Fitting a nanobody to a muconolactone isomerase domain protein

The site posed a problem of matching greasy surfaces while satisfying the polar groups among them. On this target, a muconolactone isomerase domain-containing protein from Anaerolineae, methionines, prolines and aromatic rings lay beside a glutamine and exposed backbone. Covering nonpolar atoms is generally favorable, but covering a polar group without giving it a partner carries a cost.

The target sequence was: MKFLASNQMKQAPTAEVMALFPAEQARVAELMAQGVLEKLYVAADYSKAWLVFQAESEEIARQAVESLPLHKFLQVELTPLAEMN

The starting nanobody was: DVQLVESGGGSVQAGGSLRLSCAASGKTSIIDMMGWFRQAPGKEREGVAAGIRKVDLKYYADSVKGRFTVSLDNAENTVYLQMNSLKPEDTALYYCAAFRLYVTRENLNEPHDYWGQGTQVTVSS

Here is the predicted structure of the unmutated complex.
Amino acid sequence: MKFLASNQMKQAPTAEVMALFPAEQARVAELMAQGVLEKLYVAADYSKAWLVFQAESEEIARQAVESLPLHKFLQVELTPLAEMN
Amino acid sequence: DVQLVESGGGSVQAGGSLRLSCAASGKTSIIDMMGWFRQAPGKEREGVAAGIRKVDLKYYADSVKGRFTVSLDNAENTVYLQMNSLKPEDTALYYCAAFRLYVTRENLNEPHDYWGQGTQVTVSS
């Protein structure tokens, strides 16, 4: 089952956010290796990001998005996706 | 791979200025972001300033905002840090960093962050 996480920064970019990028990228890579994170899209101006999760339930998808180091700086909306072939 | 070489560190009196440079070489097309971190003795390494190569988006620590300016020369694969109105608390080892921000299945097992050896900045009162 697929879930779309829509992410937007709650605040202006700061060095605190920047300092988390290495940990963020490492966690993204882990989730991709596990098959939990399928795809990441970033807006051209870097203001928003969309992540497609493959999970057995919404709870598992939510735990995955909440495991990302930048999560506390993001407003996140999780949307179940229909199977569209 | 990616190699980063810092230069421009040194000693200066409080109120002075320094300009740091960091040149990237190797597989530089994979770099999305370049910037500066610093570490003072006995302290955690902290982010100072960085920029994204393809958009006008900059990050600054509150403690340096208005005093430091980060800039990128994408043609030379170089990031600069102009440090003005320097204070003794700016004394630290300054590291250049470069980040790949796009993780894909093709690159998920490759490094996504690269670091220089550091250049010392010392500000005396």

Residues are numbered sequentially along each chain, with no antibody numbering scheme. All structures and rankings were computed, and none was confirmed by experiment. Each variant was built from and compared with the baseline, meaning the best design up to that point.

At the start, the binder's CDR2 loop lay against target P13, T14, M18, F21 and Y46. Its CDR3 followed the target helix from F21 to M32 and also reached V42 and Y46.

The first variant, Y59G in CDR2 with L108M in CDR3, ranked lower. Binder Y59 had covered target P13, T14, M18 and F21, whereas glycine, with no side chain, only grazed P13 and M18. The methionine shifted from target A29 toward A33. Uncovering the patch under position 59 was the likelier cost.

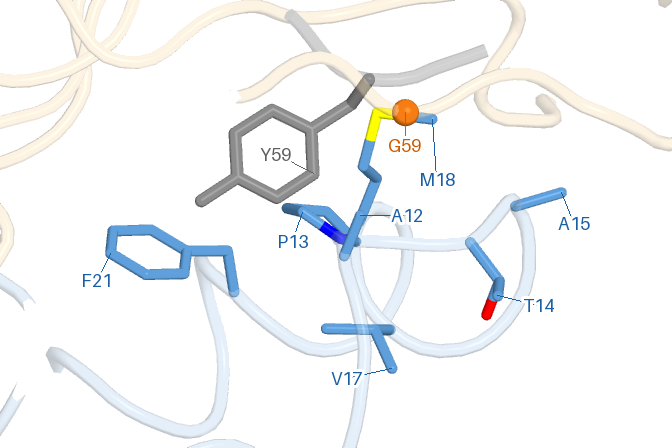
Y59G near target P13, T14, M18 and F21, with the old side chain gray, the new one orange and target residues blue. Throughout, dashed lines are the polar contacts of just the one model drawn; the text goes by what most predictions agree on, which may be fewer bonds.

Combining I52V, Y59Q, F99M and T104W came out far behind in the prediction. The binder could not be placed reliably, so its new contacts were unknown. The changes removed two aromatic rings from target F21, shortened a side chain beside target Y46 and added bulk near target M32, but none could be singled out.

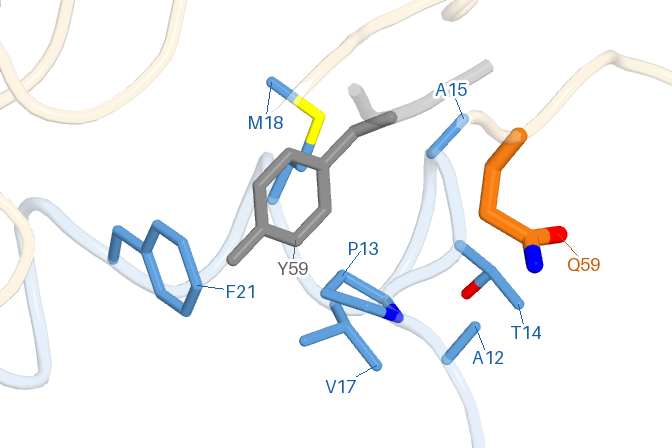
Y59Q beside target P13, T14, M18 and F21.

With I52L, N109G and H112Y, the design ranked lower. Binder position 52 still met target Y46, and 109 stayed clear of the interface. The tyrosine extended from target Q25 to A26 and A29, but the backbones of binder R100 and L101 lost their hydrogen bonds to Q25. Wider coverage may not have repaid those bonds.

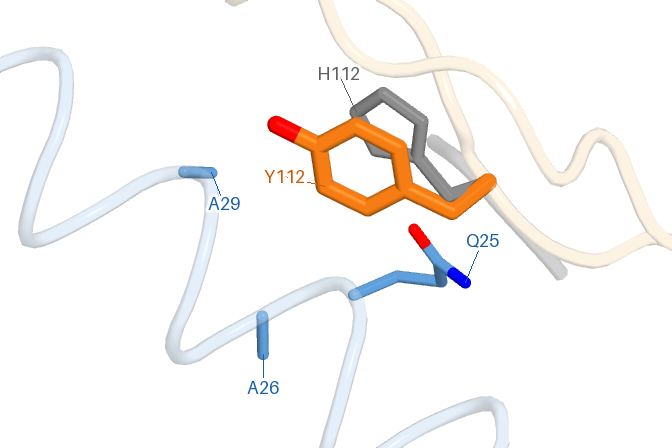
H112Y with target Q25, A26 and A29.

Y59F paired with F99P ranked far lower. Binder F59 kept target P13 and T14 but let go of M18 and F21. In CDR3, proline only brushed target F21, where phenylalanine had rested on both F21 and P22. Proline also constrains the backbone, which may explain why a hydrogen bond to target Q25 moved from binder R100 to V103.

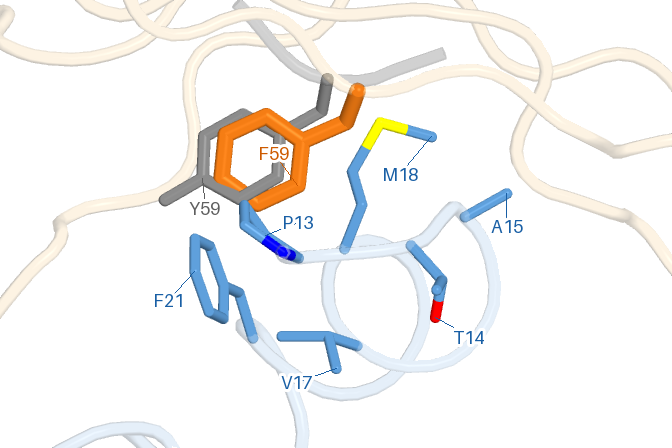
Y59F alongside target P13, T14, M18 and F21.

Two enlargements in CDR2, V55I and Y59W, came out behind. The isoleucine added target D45 to its contact with Y46, but the tryptophan held only target P13 and F21. Binder M33 and L101 lost contacts too, suggesting that the extra bulk displaced its neighbors.

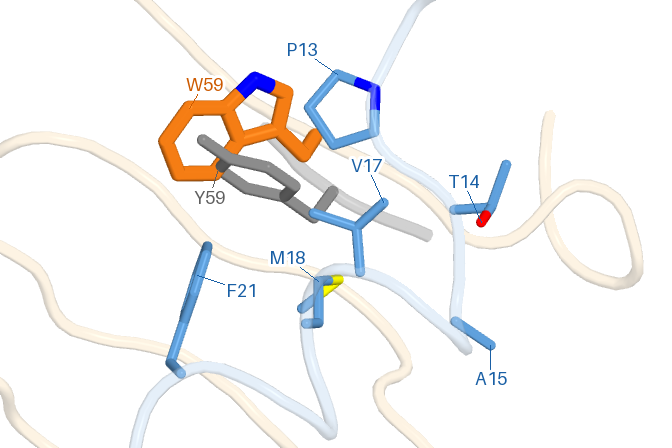
Y59W near target P13, M18 and F21.

The CDR3 changes Y102L, L108M and D113N ranked higher and became the baseline. Binder L102 settled on target L40, giving up the tyrosine's contact with V42 and hydrogen bond to Y46. M108 covered target A33 as well as A29 and M32. Target Q25 gained hydrogen bonds from binder N113 and the H112 backbone, while losing the one from L101. Broader helix coverage and a neutral partner for the glutamine may both have helped.

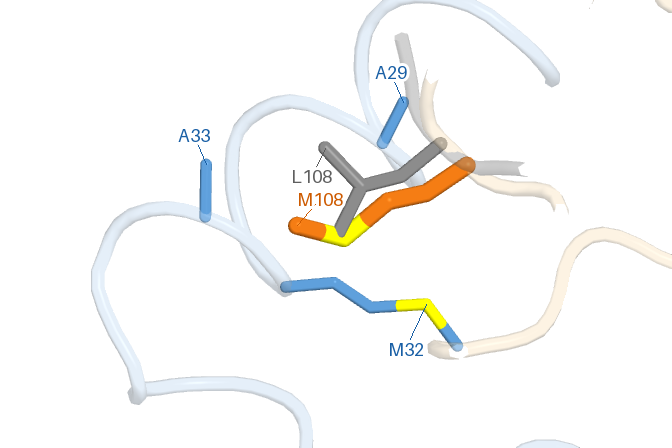
L108M against target A29, M32 and A33.

A50P with L101I fell far behind this baseline. Binder I101 still met target F21 and Y46, and P50 added target A15 to M18. However, the backbone hydrogen bond between binder framework residue Y60 and target A15 disappeared, and binder L57 and Y59 lost contacts. A rigid proline at the base of CDR2 plausibly disturbed that edge.

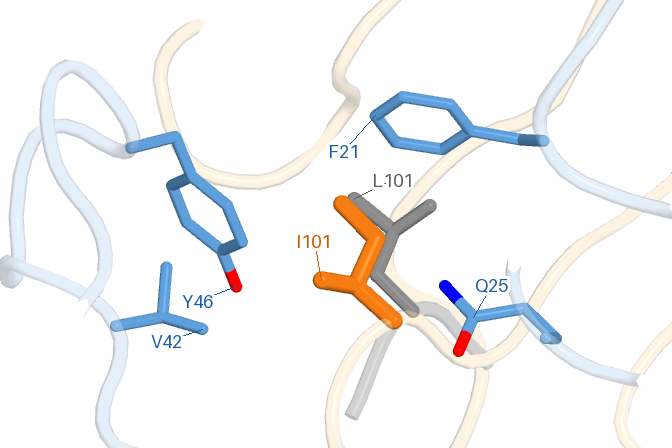
L101I among target F21, Q25, V42 and Y46.

V55Y and Y59H together ranked lower. Binder Y55 gained a hydrogen bond to the backbone of target A44, but the smaller, more polar H59 retained only target P13. The bond from binder Y60 to target A15 was again missing, so gains at the tip of CDR2 seemed to be outweighed by losses along its flank.

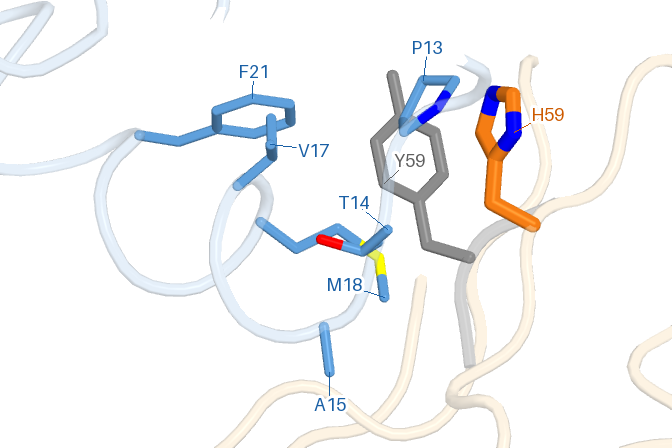
Y59H beside target P13, T14, M18 and F21.

I52N with Y59M came out ahead, and both changes were carried forward. Binder N52 stayed against target Y46, while M59 covered target P13, T14 and F21, though no longer M18. Farther away, binder R105 gained a hydrogen bond to the backbone of target L37. A flexible nonpolar chain may have fitted the uneven patch more easily than a ring, although neither change was tried alone.

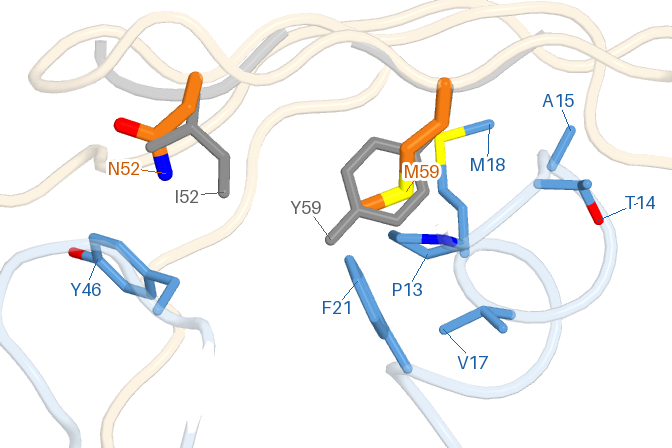
Y59M and I52N with target P13, T14, F21 and Y46.

A variant carrying N52F, V103S, T104I and R105K ranked far lower. Binder V103 had nestled among target Q25, V28 and A29, and R105 had hydrogen bonded to the backbone of target M32, L37 and E38. Neither replacement kept a lasting contact. Lysine preserves the charge but lacks arginine's spread of hydrogen bond donors. F52 remained on target Y46 and I104 reached target L40, apparently too little to compensate.

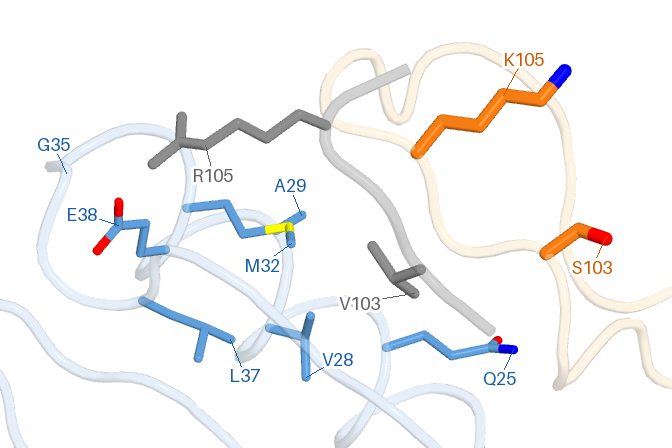
R105K and V103S near target Q25, V28, A29, M32, L37 and E38.

Two histidines, F99H and T104H, left the design behind in the prediction. Binder H99 kept target F21 but lost P22, and H104 only skimmed target M32, as threonine had. A polar ring was probably a poorer match than phenylalanine for this nonpolar stretch of helix.

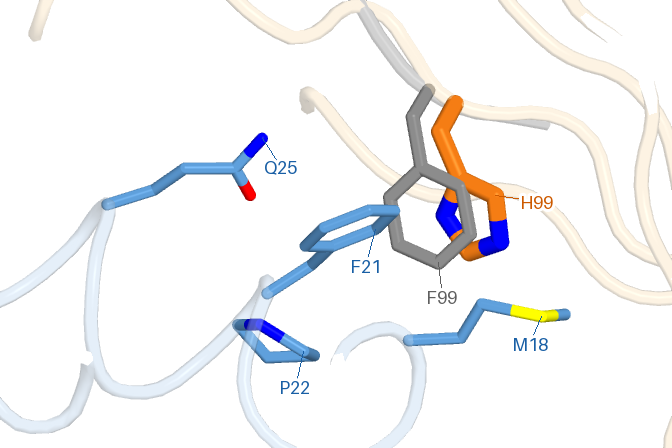
F99H with target M18, F21 and P22.

D32E in CDR1 and L57R in CDR2 ranked lower. Both positions had been marginal, and both gained hydrogen bonds, binder E32 to target Y46 and binder R57 to the backbone of target D45. The contacts did not explain the drop, though charged groups pay to shed water even when they find partners.

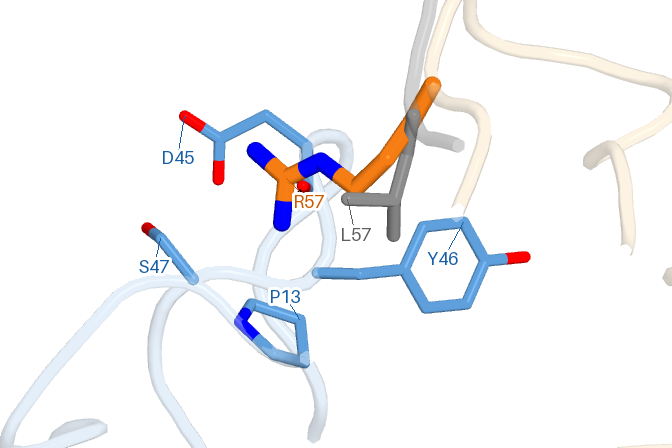
L57R near target P13, D45 and Y46.

The combination of D32Y, K58E and N113Q came out far behind. Binder Y32 pressed against target A44 and Y46, while binder N52 and V55 left Y46 and binder L101 left target F21, suggesting that the new ring rearranged the area. E58 lost a faint contact with target P13. The longer Q113 stayed on target P22 but missed the hydrogen bond to Q25.

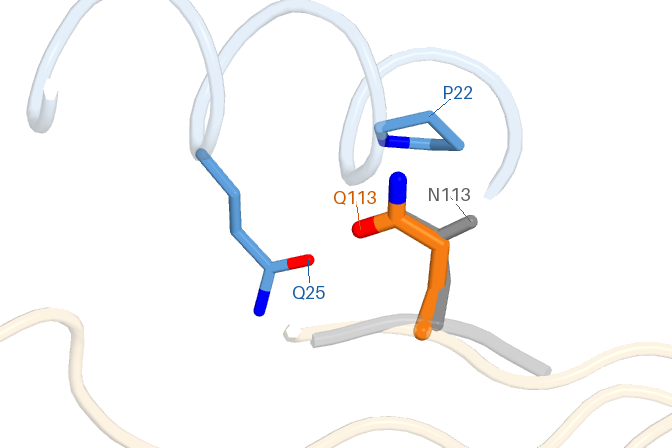
N113Q beside target P22 and Q25.

F99D, L101A and M108F also ranked far lower, and no dependable arrangement of the complex emerged. Binder F99 and L101 had both covered target F21, so charging one and truncating the other plausibly undermined the center of the site. The effect of replacing the methionine on target M32 and A33 with a ring could not be separated.

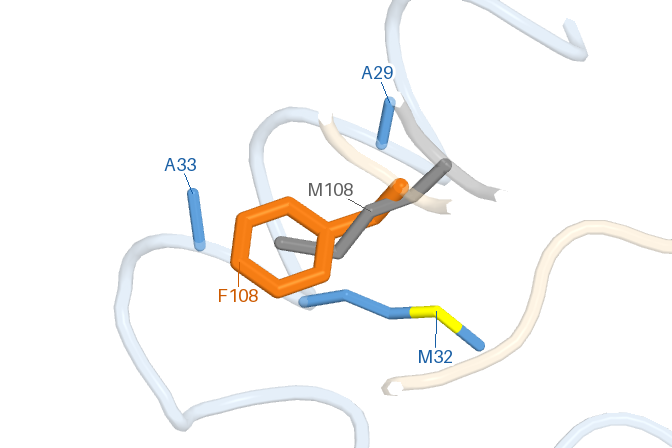
M108F near target A29, M32 and A33.

With V55L, H112G and N113L, the prediction put the design far behind. Binder L55 added target A44, but G112 hardly reached target Q25, and L113, though still on target P22, had no side-chain group for hydrogen bonding. Both positions lost their bonds to Q25, probably leaving its amide poorly satisfied. The link from binder Y60 to target A15 also went.

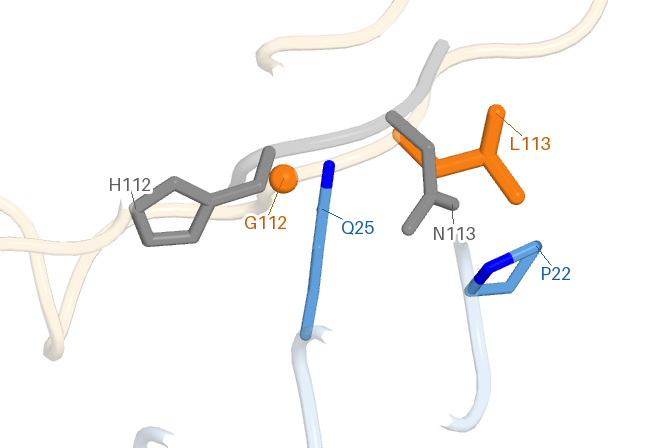
N113L and H112G with target P22 and Q25.

V55I plus V103E ranked far lower. Binder I55 again met target D45 and Y46. The glutamate abandoned the valine's seat among target Q25, V28 and A29 and merely brushed M32, while binder R105 lost its bonds to the backbone of target M32 and L37. A charge seemed ill suited to that largely nonpolar spot and may have dislodged the loop.

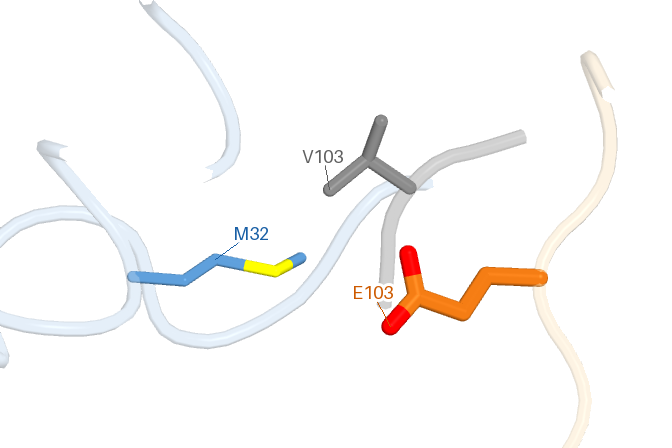
V103E near target M32, with the old binder laid onto the new pose.

M33V, N52L, L57I and N109G came out ahead and formed the new baseline. The changed binder residues did much as before: V33 touched target F21, L52 lay on target Y46, I57 stayed peripheral and G109 stayed off the interface. The gains were nearby, as binder M59 and F99 reached target M18 and binder V55 reached target D45. The smaller valine may have let its neighbors close in. L52 and G109 had earlier appeared in a lower-ranking variant, so their value remained uncertain.

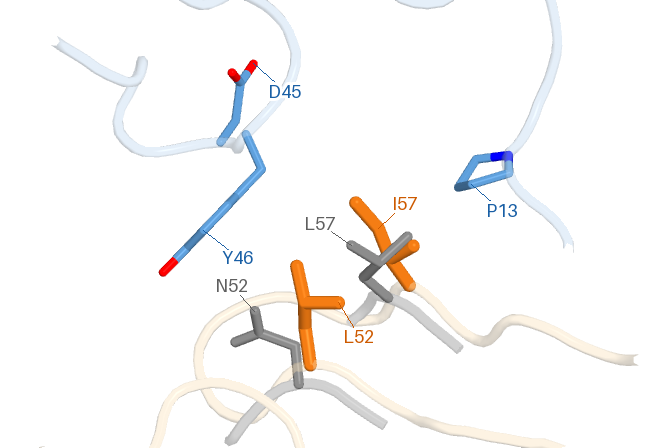
L57I and N52L beside target P13, D45 and Y46.

V33L, M59Y, L102Y and R105L ranked lower. Binder Y59 covered the same residues as methionine, and Y102 moved from target L40 back to V42 and Y46. Binder L33 reached target M18 as F99 lost it. L105 rested against target M32 but could not replace arginine's hydrogen bonds to the backbone, a likely part of the cost.

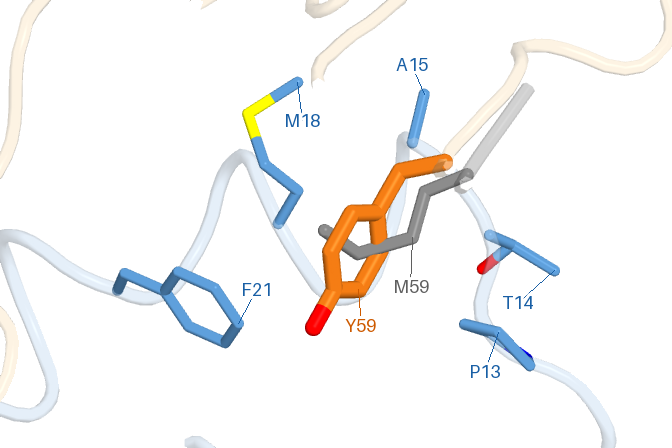
M59Y with target P13, T14, M18 and F21.

The pair V33M and R105S came out behind. Binder M33 met target F21 as valine had, but binder F99 again lost target M18 with a larger neighbor at 33. Serine was apparently too short to bond to the backbone of target M32 and L37.

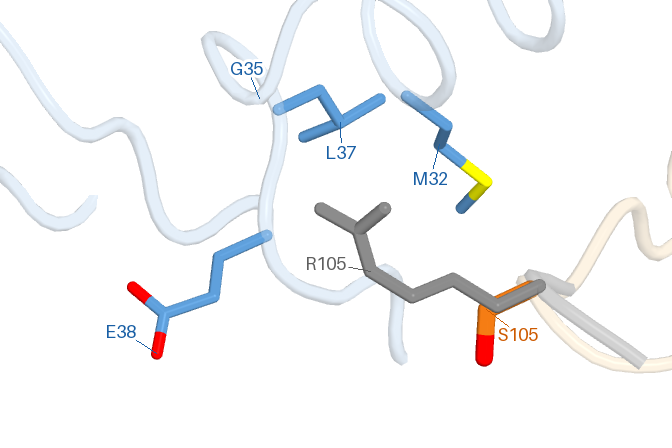
R105S near target M32 and L37.

The best design overall was the baseline formed by M33V, N52L, L57I and N109G, which also retained Y59M, Y102L, L108M and D113N. It ranked far higher than the start, with a confidently predicted interface.

Its sequence was: DVQLVESGGGSVQAGGSLRLSCAASGKTSIIDVMGWFRQAPGKEREGVAAGLRKVDIKMYADSVKGRFTVSLDNAENTVYLQMNSLKPEDTALYYCAAFRLLVTRENMGEPHNYWGQGTQVTVSS

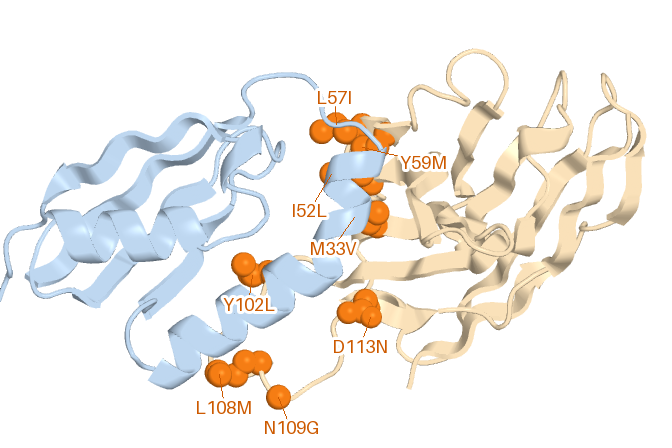
The final complex, with the target pale blue, the binder pale orange and side chains that differ from the start shown as orange spheres.

Taken together, the predictions favored close nonpolar coverage of target M18 and F21, supplied by a flexible methionine at binder position 59, phenylalanine at 99 and leucine at 101, with a compact valine at 33 and framework F37 and A50 alongside. They favored aliphatic side chains elsewhere too: binder L52 and V55 on target Y46, L102 on target L40, V103 against target V28 and A29, and M108 over target M32 and A33.

The favored polar contacts were specific. Target Q25 took hydrogen bonds from the backbones of binder R100 and H112, with N113 nearby on target P22. Binder R105 reached the backbone of target M32 and L37, and the backbone of binder Y60 paired with that of target A15.

The predictions disfavored variants with polar or charged side chains at binder positions 99 and 103, proline at 50 or 99, glycine or a different ring in place of tyrosine at 59, or any tested replacement for R105. Because changes always came in groups, these preferences remained inferences. Added bulk or new hydrogen bonds at the rim generally ranked lower when established contacts were lost along the way.